A binder for this site has to cover exposed hydrophobic side chains while accommodating the lysines and arginines among them, since burying a charge without a partner is costly. The target is an SRPBCC domain-containing protein from a Deltaproteobacteria bacterium, and the binder is a 77-residue helical miniprotein. Nothing here has been made or tested, so all structures and binding effects are computed predictions.

Target sequence: MREIHTEIEIAAGKDAVWSVLTDFAAYPDWNPFLHTVAAELHPGAAVAMTIVVGTRTFEGDARMLRVVPEREMRWAGPISRLKGIVFRGEHYFMLEELAPGRVRLLHGEHFGGLSLPLIGGWMGRTLAPAYVAMNVALKRRAETAIAAAR

Starting binder: EEIDDELIEIIKAVIKKYIEDHKDDFKSASDVKEHFVKKIKKNSKGNPEDLKIFLKLIRKVFRVDDDFILEALEKDR

Backbone model:
């Protein structure tokens, strides 16, 4: 498996979804996958995160590659070359506006590393569902925020 | 440059996960070690220098601590 790609439609505007997605300080309150993220929102910024997959928690690092407000956030890690030889990823979030107040989130990751042929089962059974779980939680939070703002 | 404890643990986790997914294919730790090296070589599409480094890391893990392999093979016996 070389890519995980997921999509979900969210009944909220791109500004509301982007606000939830980029409010890293709130991630521990709602995000079942990326429990914490610390980063500045510009290319080149260091990204530090704790990641929950199945019953395990991992610490990870990355470098921000691209930030286009209300459209795209993308990072790649780990920063260590030796760890990257084993397992590395380029994680992306993209927002497509379908209509006012309705967006599609594209959420996924491109993977590399010499361990990939060895962990395909885990990636499909355990890792991929974590991306979907985050999407559902993000949708719920963004749609709840819109309802509360009324 | 130097192989640290964190990198060793990452490699152990990869090996453990592989054993869990293919448990019935192995009868001994030696069998796992030989199979693992061969599988990486056969399926590698990466940079040849990176492959060399990865195999060196794998072999180092096997030299310094291979008890985890037997434990993984016997987990739900």
């Amino acid at each position: 498996m070389r890519e995980i790609h997921t999509e979900i439609e969210i009944a909220a505007g791109k500004d509301a979804v982007w606000s939830v997605l980029t409010d890293f300080a709130a991630y521990p309150d709602w995000n079942p996958f990326l429990h914490t993220v610390a980063a500045e929102l510009h290319p080149g910024a260091a990204v530090a995160m704790t990641i929950v997959v199945g019953t395990r928690t991992f610490e990870g690092d990355a470098r921000m590659l691209r930030v286009v407000p209300e459209r795209e956030m993308r990072w790649a890690g780990p920063i260590s070359r030796l760890k990257g030889i084993v397992f590395r990823g380029e994680h992306y979030f993209m927002l497509e506006e379908l209509a006012p107040g309705r967006v599609r989130l594209l959420h996924g990751e491109h993977f590399g590393g010499l361990s990939l042929p060895l962990i395909g089962g885990w990636m499909g059974r355990t890792l991929a569902p974590a991306y979907v779980a985050m999407n559902v939680a993000l949708k719920r939070r963004a749609e709840t925020a819109i309802a509360a703002a009324r | 440059e130097e192989i640290d404890d964190e990198l060793i643990e990452i490699i152990k986790a990869v090996i453990k996960k592989y054993i869990e997914d293919h448990k019935d294919d192995f009868k001994s730790a030696s069998d796992v070690k030989e199979h693992f090296v061969k599988k990486i070589k056969k399926n590698s599409k990466g940079n040849p220098e990176d492959l060399k480094i990865f195999l060196k890391l794998i072999r180092k893990v096997f030299r310094v601590d291979d008890d985890f392999i037997l434990e993984a093979l016997e987990k739900d016996r």

Binder helix 1 runs from the target's L82 and K83 to its W122 and R125. Helix 2 meets target P117 and L118, and helix 3 reaches target R81, I85, V86 and L114. Each design is compared with its parent, the best binder up to that point.

The first design changes A to V at position 13, D to W at 21 and D to N at 50. The predicted verdict is detrimental. No reliable binding pose emerges. In the parent, A13 only grazes target R56, while D21 and D50 form salt bridges with target R125 and R81. Removing both negative charges could explain the result, but so could the added bulk.

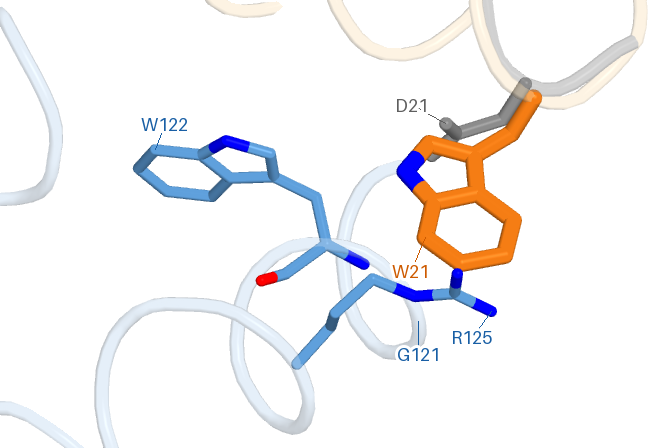
D to W at position 21 near target G121, W122 and R125, with the old side chain gray, the new one orange and the target's residues blue. Only one of the repeated predictions is pictured each time, with dashes for its possible hydrogen bonds; the description keeps to bonds found in a majority of the models.

Once K to G at position 16, D to Q at 21 and D to F at 76 are in the sequence, affinity is expected to be essentially unchanged. Positions 16 and 76 have no lasting target contact either way. Q21 gives up the salt bridge to target R125, but its longer, neutral side chain hydrogen-bonds to the target backbone at L118, G121 and W122. That may be an even trade. The starting binder remains the parent.

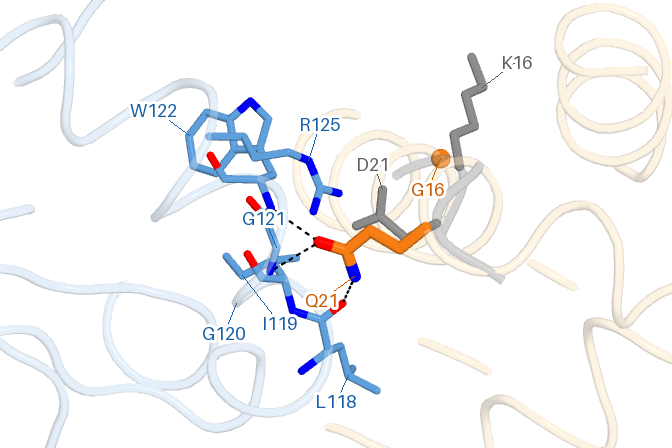
D to Q at position 21 and K to G at 16, with target L118 through W122 and R125.

After A to D at position 72, the binder is predicted to hold the target more loosely than the parent does. The pose becomes uncertain, which the contacts don't explain, since A72 sits in helix 4, off the interface. Aspartate is a poorer helix former than alanine, so the cost may lie in the binder's own fold.

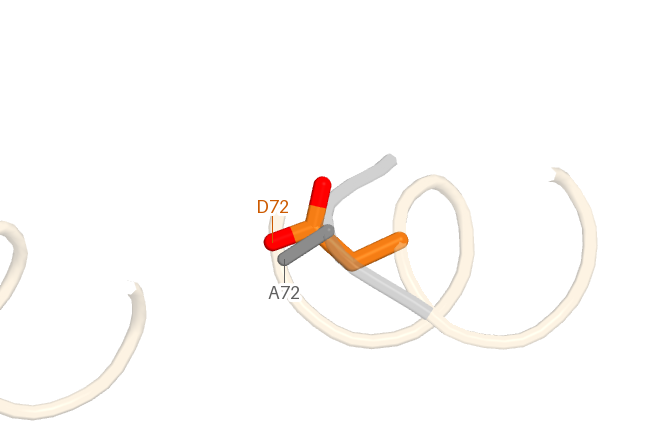
A to D at position 72, with no target residue close enough to draw.

Predicted affinity after N to T at position 43 and K to M at 60: greatly improved. T43 in helix 2 rests against target P117 as N43 did, and position 60 stays off the interface. Binder D4 also picks up a salt bridge with target K83. Threonine's methyl group may suit the nonpolar proline ring, or methionine may stabilize helix 3, but their contributions can't be separated. Both carry forward into the new parent.

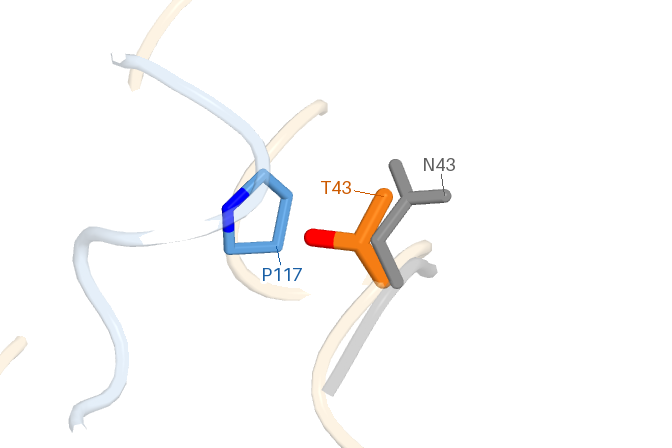
N to T at position 43 beside target P117.

For the design with E to D at position 6, Y to T at 18 and L to E at 51, computed affinity falls sharply. No trustworthy pose remains. In the parent, E6 pairs with target K83, Y18 lies against target L118, and L51 against target L114. Removing an aromatic ring and putting a charge beside a leucine both plausibly spoil the hydrophobic interface, though no single change is shown to be responsible.

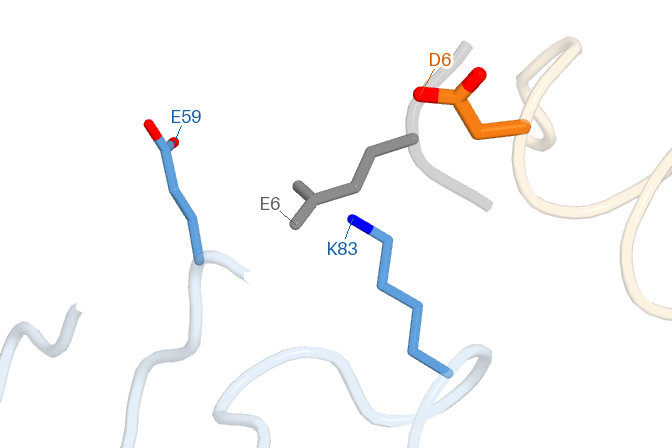
E to D at position 6 with target E59 and K83.

Changing K to V at position 17 is predicted to be beneficial. Both side chains contact target I119 and W122, but valine presents a compact hydrocarbon surface without bringing a charge along, which probably suits these nonpolar partners. Losing a positive charge near the target's arginines may help too. Binder E20 gains a salt bridge with target R56, D21 a hydrogen bond to the target's W122 backbone, and F54 a contact with target L118. This becomes the parent.

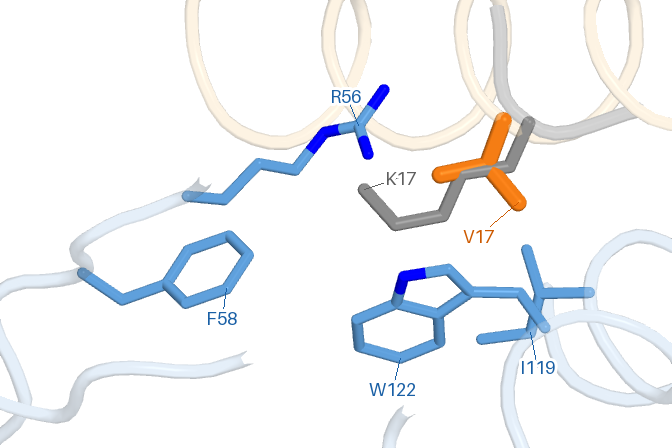
K to V at position 17 among target R56, F58, I119 and W122.

With A to R at position 13 and I to L at 53 in place, affinity is expected to be lower. R13 reaches target F58, which alanine only brushed, but it puts a positive charge near target R56. In helix 3, L53 contacts target L82 where I53 contacted I85, and binder F54 loses target L118. Repulsion and altered packing are both reasonable suspects, and neither change is kept.

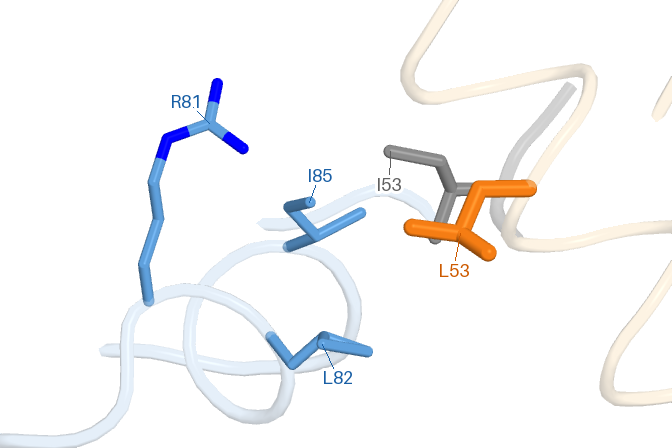
I to L at position 53 with target R81, L82 and I85.

After I to A at position 10 and I to N at 53, the modelled grip is looser than the parent's. A10 still touches target K83 and V86, with less surface to offer, while N53 no longer holds target I85. The pose shifts: helix 1 finds new contacts, but binder E1 lets go of target S80 and R81. The likely lesson is that small or polar residues cover this patch less well than the two isoleucines.

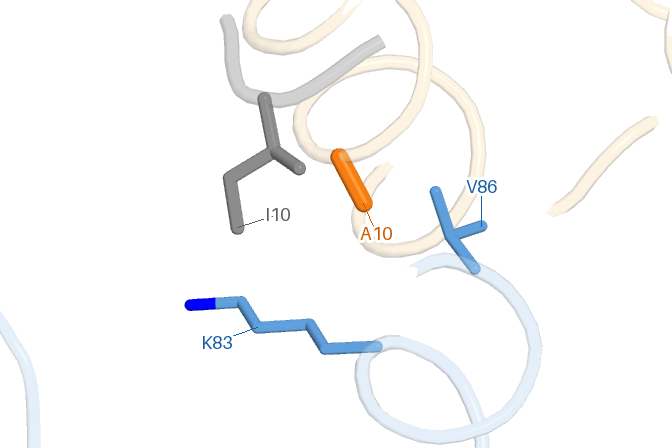
I to A at position 10 with target K83 and V86.

Predicted affinity after I to Y at position 3: reduced. Tyrosine settles against target L82, which isoleucine hardly reached, but binder E1 loses its contacts with target S80 and R81, including a backbone hydrogen bond. The larger ring may gain its contact at the price of displacing the binder's N-terminus.

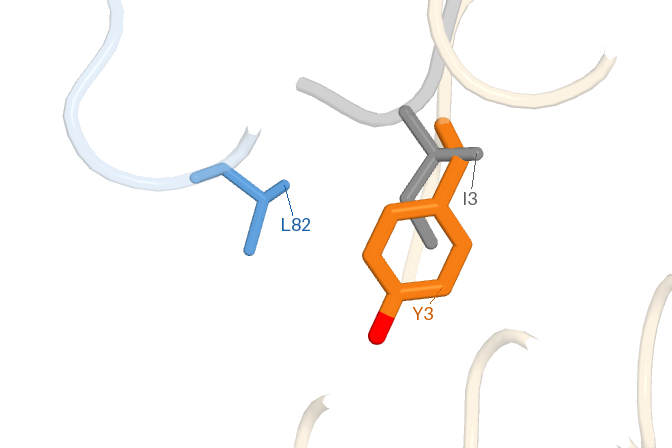
I to Y at position 3 beside target L82.

For L to M at position 7, computed affinity relative to the parent falls. Methionine keeps the same target partners, L82 and K83. Elsewhere, binder I11 gains contact with target V86, and D50 loses its salt bridge to target R81. The contacts give no clear cause, though branched leucine may fit this spot better than a flexible, unbranched chain.

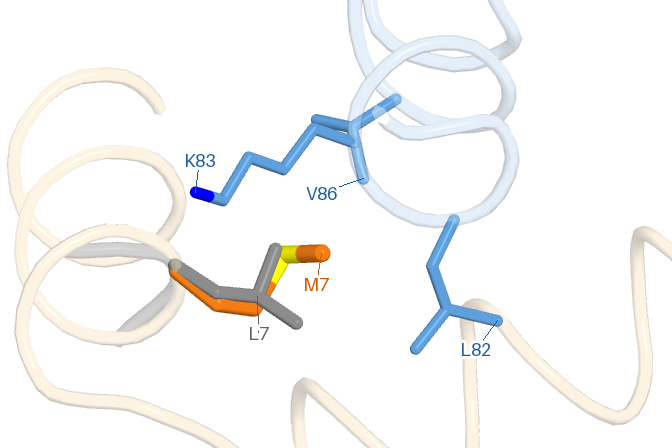
L to M at position 7 with target L82, K83 and V86.

The next design combines A to N at position 13, D to Q at 21 and I to L at 40. The modelled effect is beneficial. N13 lies against target F58 without the charge that arginine brought. Q21 again trades the R125 salt bridge for hydrogen bonds to the target backbone at L118, G121 and W122, and it also touches I119. L40 spans target L114 and L118, where isoleucine met only L118.

The gain comes despite lost contacts, including binder V14 with target L118 and binder D50 with target R81. Q21 appeared earlier in a design that only matched its parent, so it can't simply take the credit. All three changes pass into the new parent.

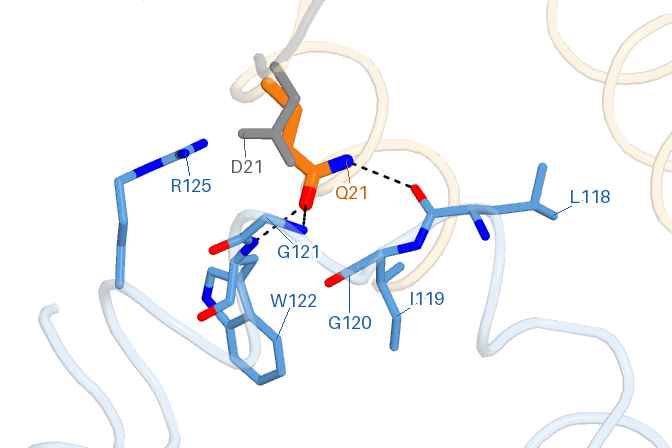
D to Q at position 21 with target L118 through W122 and R125.

Once E to D at position 1 and K to S at 27 are introduced, affinity is expected to stay about the same. D1 preserves the hydrogen bonds to target S80 and the backbone of R81 and L82, so the shorter acid seems adequate. Position 27 is in a loop off the interface. The parent is retained.

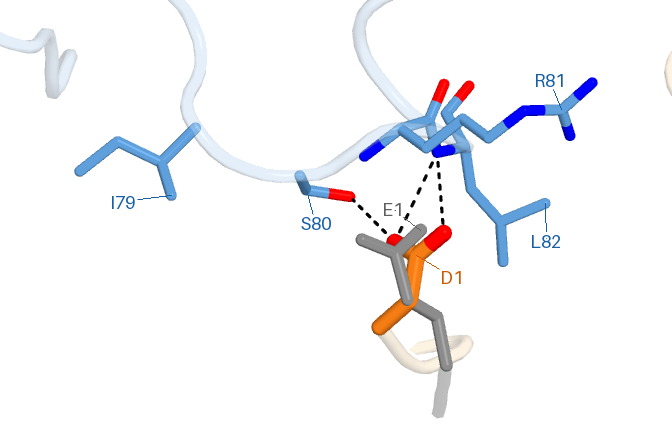
E to D at position 1 with target I79, S80, R81 and L82.

After L to F at position 7 and V to K at 14, the binder is predicted to hold on far more loosely. The model finds no dependable pose. In the parent, L7 sits against target L82 and K83, and V14 against target S115. Phenylalanine may be too bulky, and lysine may bury an unpaired charge in the middle of the binding face. Either could be enough.

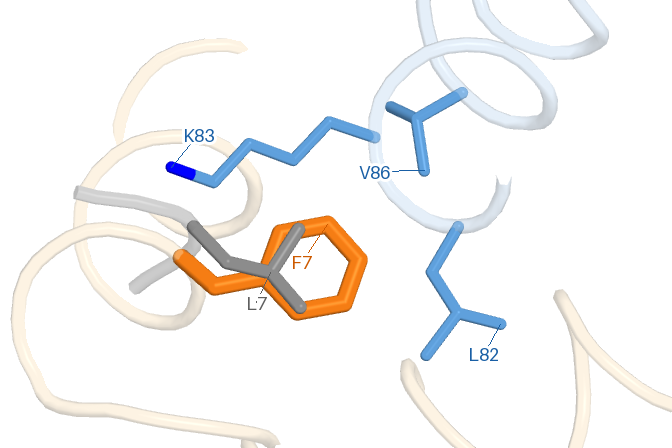
L to F at position 7 with target L82, K83 and V86.

Predicted affinity after V to K at position 37: reduced. Neither residue contacts the target steadily, yet along the same helix L40 loses target L118 and T43 loses target P117. Contacts gained by binder I11, V14 and D50 apparently don't compensate. Valine may help position helix 2 from within the binder.

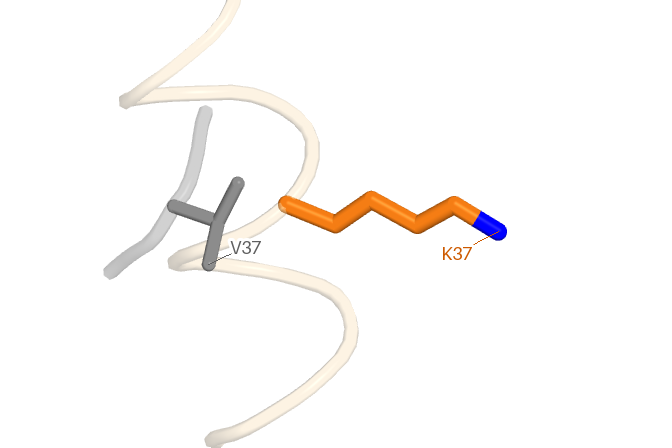
V to K at position 37, with the old binder laid onto the new pose and no target residue close enough to draw.

For I to V at position 11, computed affinity stays level. Both side chains only skim target V86, so removing one carbon probably costs little. Binder S44, N47 and D50 gain contacts with target L114 without a clear benefit, and the parent stands.

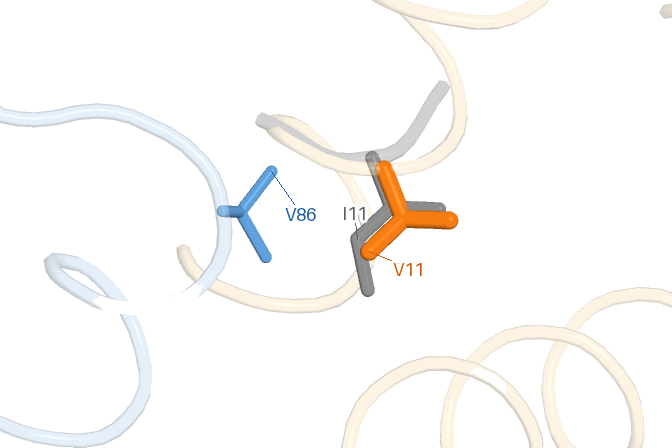
I to V at position 11 near target V86.

Combining E to D at position 6, K to G at 16 and A to D at 72 is predicted to be strongly detrimental. D6 keeps the salt bridge to target K83 but stops packing against it, and binder D4 loses its own bridge to that lysine. G16 makes a backbone hydrogen bond to target R56, which K16 scarcely touched. D72 is off the interface but was unfavorable alone, making it a suspect, and glycine may further weaken the helical fold.

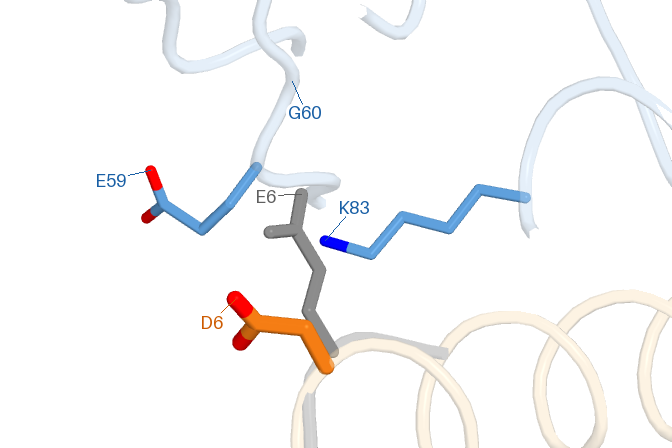
E to D at position 6 with target E59, G60 and K83.

With E to R at position 2 and I to L at 11, affinity is expected to be roughly unchanged. Position 2 remains at the fringe of target L82, which may be why reversing its charge is tolerated. L11 makes fuller contact with target V86, and binder D50 regains target R81, but there is no clear net gain and neither change is adopted.

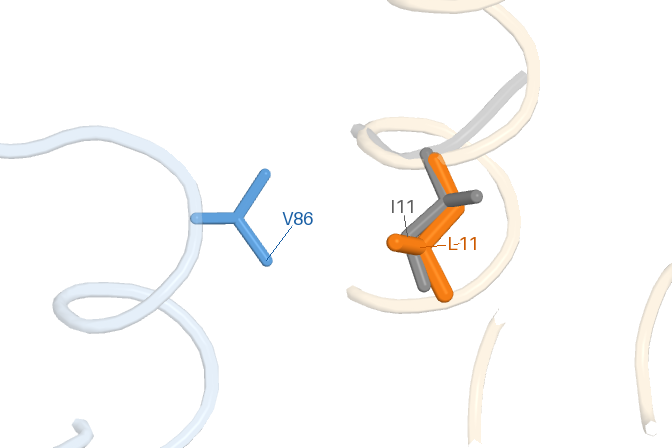
I to L at position 11 near target V86.

After E to D at position 6 alone, the binder is predicted to hold on about as tightly as the parent. The salt bridge with target K83 survives, although the packing against it goes, and binder V17 and D50 gain contacts with target R56 and R81. This suggests that the two earlier large losses involving D6 depended on the accompanying changes. The parent keeps E6.

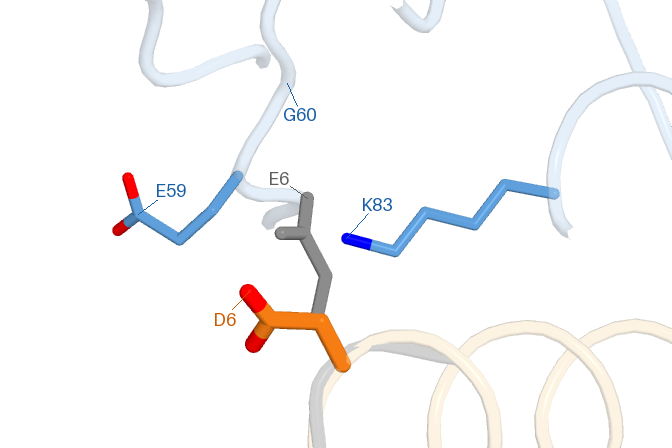
E to D at position 6 with target E59, G60 and K83.

The best design overall therefore carries A to N at position 13, K to V at 17, D to Q at 21, I to L at 40, N to T at 43 and K to M at 60. Its predicted binding is far better than the starting binder's, with a confidently modelled interface.

Final binder: EEIDDELIEIIKNVIKVYIEQHKDDFKSASDVKEHFVKKLKKTSKGNPEDLKIFLKLIRMVFRVDDDFILEALEKDR

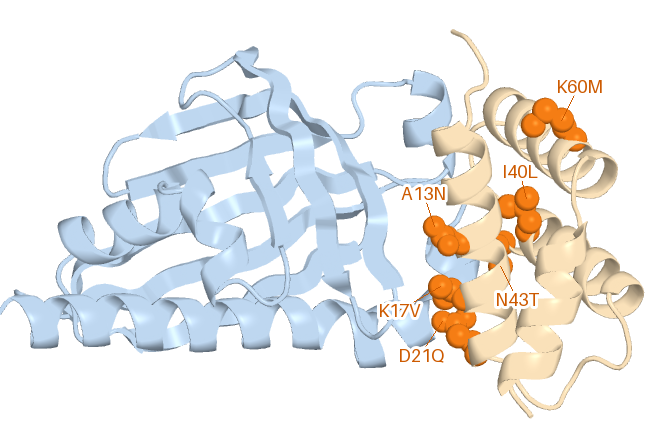
The final complex, with the target pale blue, the binder pale orange and the side chains that differ from the start as orange spheres.

For this target, the predictions favor a hydrophobic binding face with polar partners at its edges. Binder L7, I10, I53 and F54 cover the target's L82, K83, I85 and V86, with V14 against target S115. Binder Y18, F36 and L40 gather around target L118, and T43 meets P117. The clearest single preference is valine over lysine at position 17, facing target I119 and W122.

At the edges, the models favor an acid of either length at position 1 for target S80 and the nearby backbone, and at position 6 for target K83. Binder E20 pairs with target R56, while neutral N13 and Q21, supported only as part of a group, meet target F58 and the backbone around G121. Position 11 accepts isoleucine, valine or leucine.

The predictions argue against methionine at 7, tyrosine at 3, lysine at 37 and aspartate at 72, the latter two despite making no steady target contact. More tentatively, since these changes came in combinations, they disfavor arginine at 13 beside target R56, charges at 14 or 51, and small or polar replacements at 10, 18 and 53.